# Mutating a minibinder against the ribosomal processing protease Prp

The target was the bacterial ribosomal processing cysteine protease Prp.

Target sequence: MLEIRILDKKDAICVRAEGHTGYAEEGKDIVCAGVSALLQTLLMWLAEEYGDRLEVEKRKGFLQVTFPAEEKSRFVFSVFLKGLREIERIYSKHLDIKEVKNDV

Starting binder: GRRRAAALDEADRRRLARFLLIAFRQLQREARENPEDAEPYLEMLRILRGVMRAVMPPEEMERVDREFEEFEREMRRRIAAEEAAQ

All structures and changes in binding described here were computed, and none was checked by experiment.

## Step 1: R3I

R3I left predicted binding essentially unchanged and was not kept. In the binder's N-terminal loop, R3 had only grazed target F75 and S78, and isoleucine found no lasting contact.

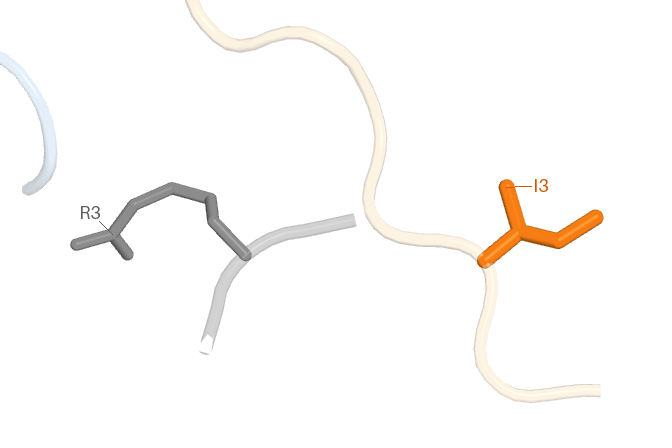
R3I, with the old binder overlaid on the new pose, the old side chain gray and the new one orange; target residues, blue in close-ups, are too distant to appear. Each close-up shows one of several predicted models, with close polar atoms joined by dashes; some don't hold up in repeat predictions, and the text doesn't count them.

## Step 2: L8A+M44E+A54L

L8A+M44E+A54L gave a large predicted loss. Loop residue 8 kept target F75 but lost K72 and V76. On binder helix 2, glutamate at 44 retained target I30 and G34 but gave up I87 and Y91, while L54 added target K82 to its contact with V79. Placing a charge against a nonpolar surface was a plausible cost, although the mutations were not separated.

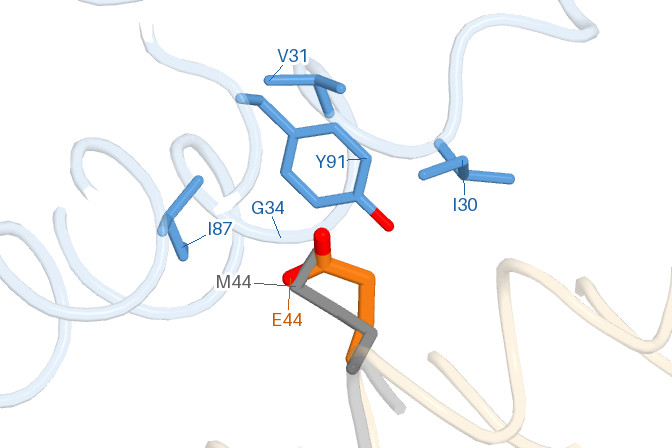
M44E with target I30, V31, G34, I87 and Y91.

## Step 3: D9A+P40F+V51L

D9A+P40F+V51L came out far behind in the prediction. Loop position 9 had no stable contact either way. On helix 2, F40 reached target V31 and Y91 as well as I30, and L51 exchanged target L38 for V79. Binder L20 lost target T41 and binder M44 lost I30, suggesting that the added bulk disturbed neighboring packing.

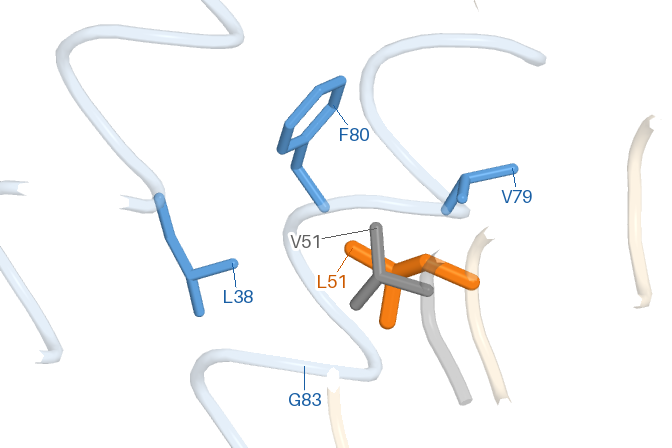
V51L with target L38, V79, F80 and G83.

## Step 4: R15E+F19I+V51A

R15E+F19I+V51A was predicted to be severely damaging. No reliable pose emerged, so only the old contacts offered clues. On helix 1, R15 had formed salt bridges with target E48 and E49, which a glutamate would be expected to repel. Binder F19 had rested on target T41, M44 and E48, and binder V51 on L38 and F80, so the smaller replacements may also have left gaps.

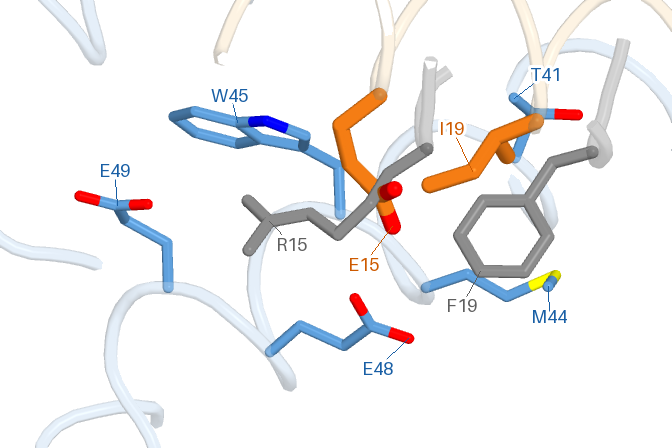
F19I and R15E with target T41, M44, W45, E48 and E49.

## Step 5: A7V

A7V produced a large predicted gain and became the parent sequence. Alanine in this loop position had made no persistent contact, whereas valine lay against target E71, K72 and F75. Its branched, nonpolar side chain probably helped anchor the loop beside binder L8. The gain came even though binder E43 lost its hydrogen bond to target Y91.

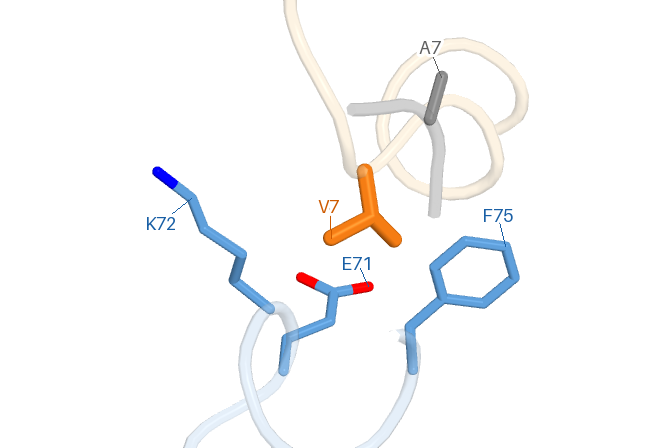
A7V with target E71, K72 and F75.

## Step 6: F19L+P40G+M44I

F19L+P40G+M44I was predicted to bind more tightly, and all three mutations joined A7V in the parent sequence. Binder L19 kept target M44 and W45 but dropped E48. G40 only brushed target I30, on which proline had rested, and binder I44 covered target G34 and I87 just as methionine had. With no new packing, the contacts did not explain the gain, and no single mutation could be credited.

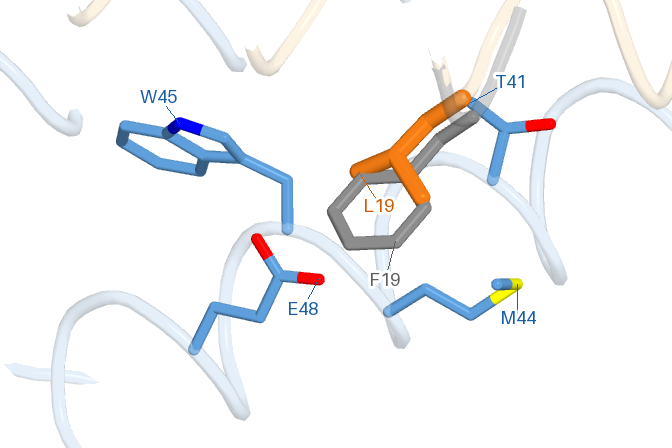
F19L with target T41, M44, W45 and E48.

## Step 7: L8W

L8W was a poorer predicted binder than the parent sequence. Tryptophan stayed on target F75 but traded K72 for V76. Binder A5 and A6 gained backbone hydrogen bonds to target K72, while the distant binder V51 lost F80. The large ring may have rearranged the loop and shifted the binder.

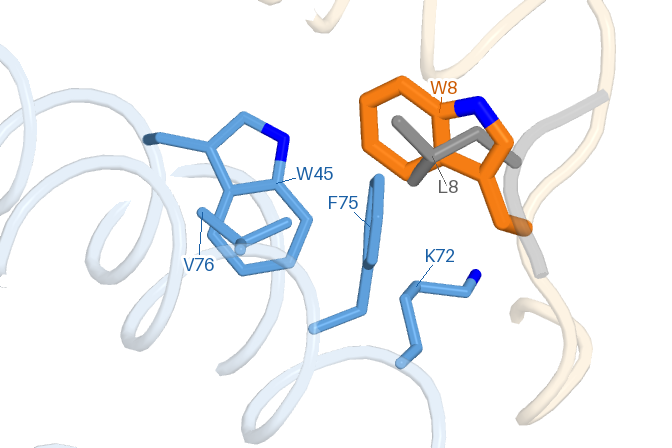
L8W with target W45, K72, F75 and V76.

## Step 8: E43R

E43R was predicted to be tolerated but brought no advantage, so the parent sequence stood. On helix 2, arginine kept glutamate's contact with target I90 and added packing and a hydrogen bond to Y91. Neither that bond nor the sign of the charge seemed to matter much here.

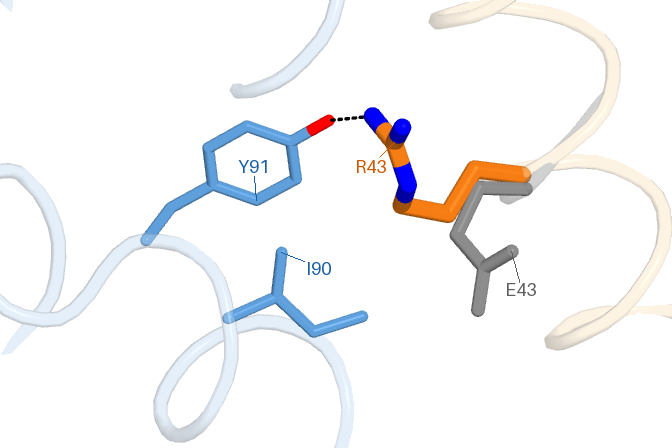
E43R with target I90 and Y91.

## Step 9: L16K+E30F+I44M

L16K+E30F+I44M led to a large predicted loss, and the complex could not be modelled with confidence. Binder E30 had scarcely reached target A33, and I44M restored a methionine that had sat on G34 and I87 in earlier designs. Suspicion therefore fell on L16K, which put a charge where helix 1 had met the hydrophobic target residues W45, V76 and F80.

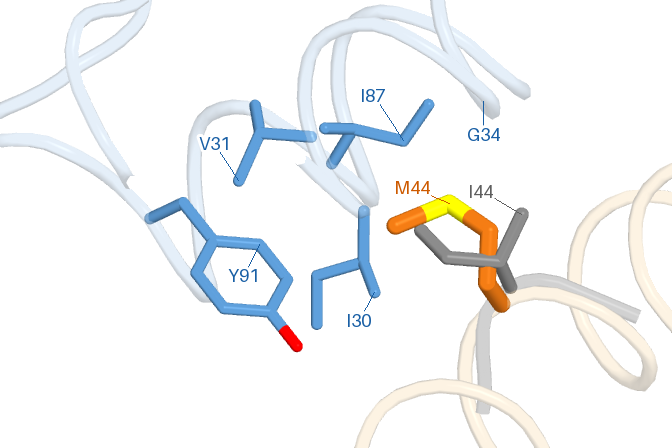
I44M with target I30, V31, G34, I87 and Y91.

## Step 10: E30R

E30R came out level in the prediction and was not adopted. Glutamate had just skimmed target A33, while arginine hydrogen-bonded to the backbone of target G27. At the rim of the interface, such a bond probably offered little over one to water.

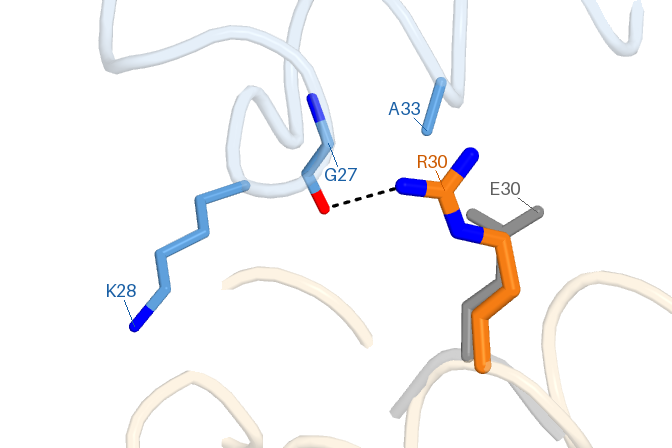
E30R with target G27, K28 and A33.

## Step 11: A23M+E30S+E43Q

A23M+E30S+E43Q was predicted to bind more weakly. On helix 1, methionine at 23 turned a glancing contact with target A37 into real packing, and S30 made no lasting contact. Binder Q43 remained on target I90. Binder V51, however, lost target V79 and F80, perhaps because the longer residue at 23 changed how the helices sat.

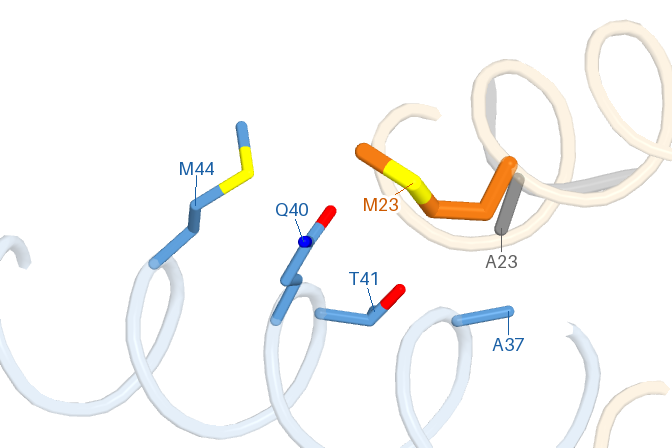
A23M with target A37, Q40, T41 and M44.

## Step 12: V7Q+L20Y+I47R

V7Q+L20Y+I47R fell far behind in the prediction. Q7 gave up the loop's contacts with target E71 and F75, removing the valine that had helped in step 5. On helix 1, Y20 left target T41, kept F80 and reached L38 and V79, hydrogen-bonding to the V79 backbone. On helix 2, R47 formed a salt bridge with target E86 but lost G83 and I87 and approached the like-charged R89. The new polar bonds apparently did not repay the lost packing.

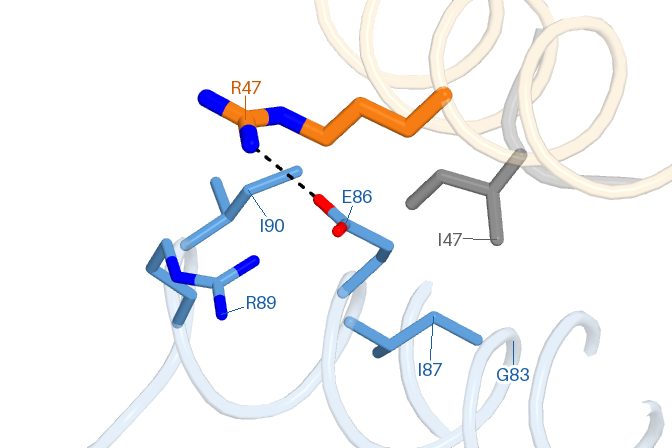
I47R with target G83, E86, I87, R89 and I90.

## Step 13: D12N+E43K+V55A

D12N+E43K+V55A was a much poorer predicted binder. On helix 1, N12 removed a likely repulsion from target E49 and hydrogen-bonded to it and to W45, but forfeited the salt bridge with target K72. Binder R18 also lost its salt bridge to target E48. On helix 2, K43 left target I90 and A55 no longer reached V79. Any of these losses could have contributed.

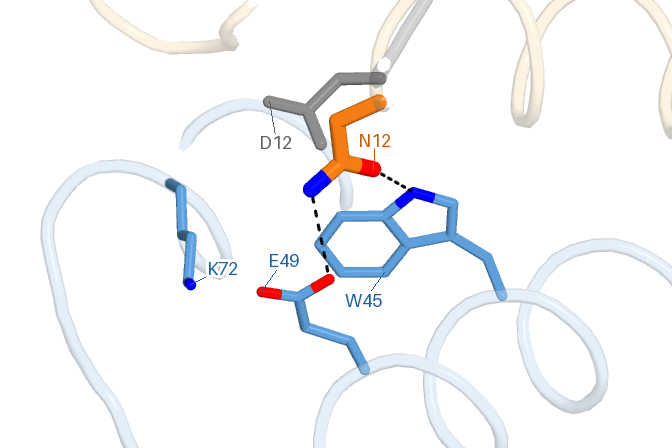
D12N with target W45, E49 and K72.

## Step 14: R18K+L27K+I47L

R18K+L27K+I47L was predicted to bind far more weakly. Binder K18 did not maintain arginine's salt bridge with target E48, despite having the same charge. Further along helix 1, K27 stayed on target A33 and A37 and hydrogen-bonded to the A33 backbone, but brought a charge to a nonpolar patch. Binder L47 kept target E86 and I87 while losing G83. The individual costs remained unresolved.

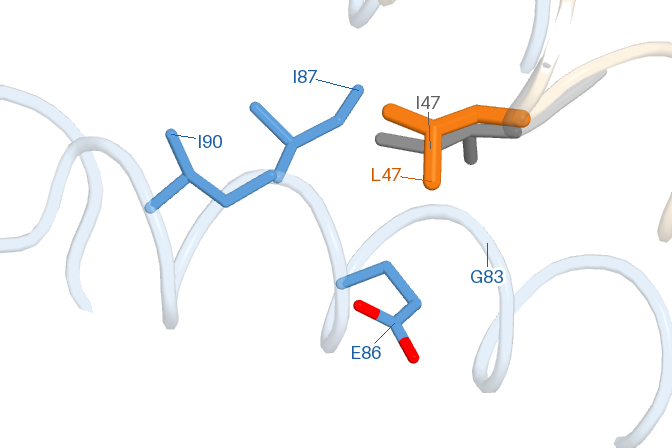
I47L with target G83, E86, I87 and I90.

## Step 15: R2S

R2S was neutral in the prediction and was not retained. Neither side chain at this N-terminal position engaged the target consistently, and a new contact between binder R4 and target F75 made no evident difference.

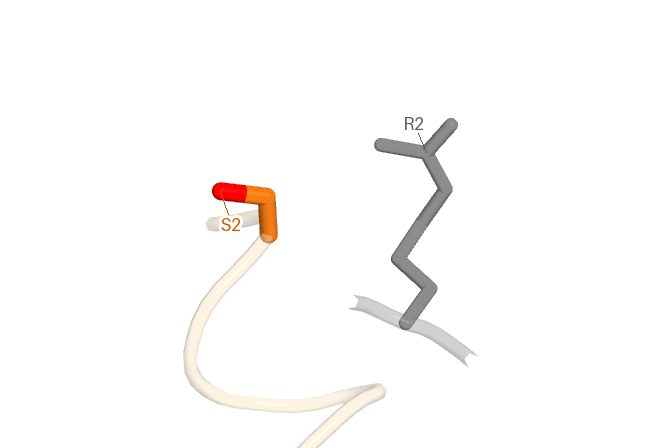
R2S, with the old binder overlaid on the new pose and no target residue near enough to be drawn.

## Step 16: I47Q

I47Q gave a predicted loss. Glutamine still touched target E86 and I87 but no longer G83, a contact that arginine and leucine had also lost. Glycine leaves a shallow hollow on a helix, and the branch close to isoleucine's backbone may have filled it best.

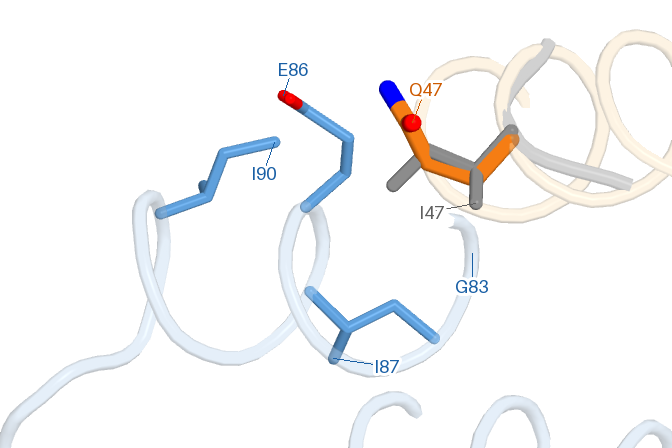
I47Q with target G83, E86, I87 and I90.

## Step 17: V51L

V51L on its own was predicted to be damaging and was discarded. Leucine kept target V79 but moved from L38 and F80 toward K82 and G83. Binder A54 and V55 lost target V79, and binder L20 lost T41, as it had in step 3. The site seemed too tight for the longer side chain.

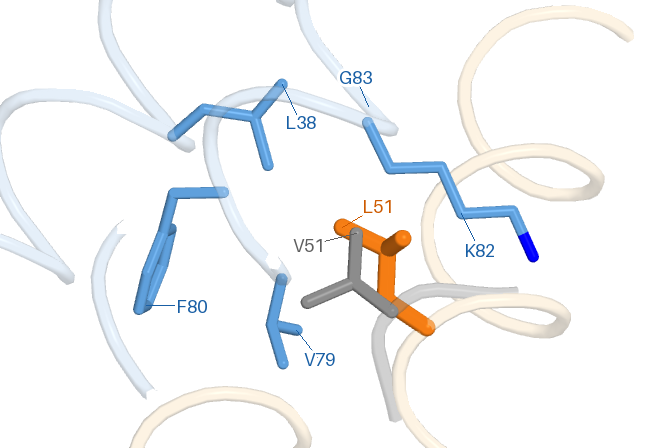
V51L with target L38, V79, F80, K82 and G83.

## The final design

The best design was the parent sequence from step 6, carrying A7V+F19L+P40G+M44I. It had a confidently modelled interface and was predicted to bind much more tightly than the starting binder.

Final sequence: GRRRAAVLDEADRRRLARLLLIAFRQLQREARENPEDAEGYLEILRILRGVMRAVMPPEEMERVDREFEEFEREMRRRIAAEEAAQ

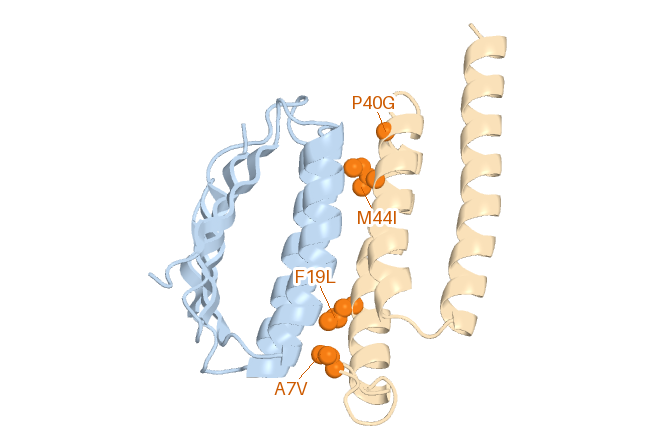
The final complex, with the target pale blue, the binder pale orange and the side chains that differ from the start as orange spheres.

## What Prp wants from a binder

The predictions favored moderately sized aliphatic side chains along the target's helices. The clearest evidence was for binder V7 and L8 around target F75, I47 over G83 and I87, and V51 against L38, V79 and F80. Binder L16, L19, L20, L27, I44 and V55 completed the nonpolar face, though they were changed only in combinations.

The favored design also paired binder D12 with target K72, R15 with E49 and R18 with E48, and every variant that altered one of these fell behind, always with other mutations present. Binder positions 2, 3, 30 and 43 each tolerated a substitution without benefit.

The predictions argued against extra bulk at binder positions 8 and 51, a polar residue at 47 and, less directly, charges at 16 and 44. New hydrogen bonds at the rim brought no predicted gain, whereas a compact hydrophobic residue beside target F75 brought the largest.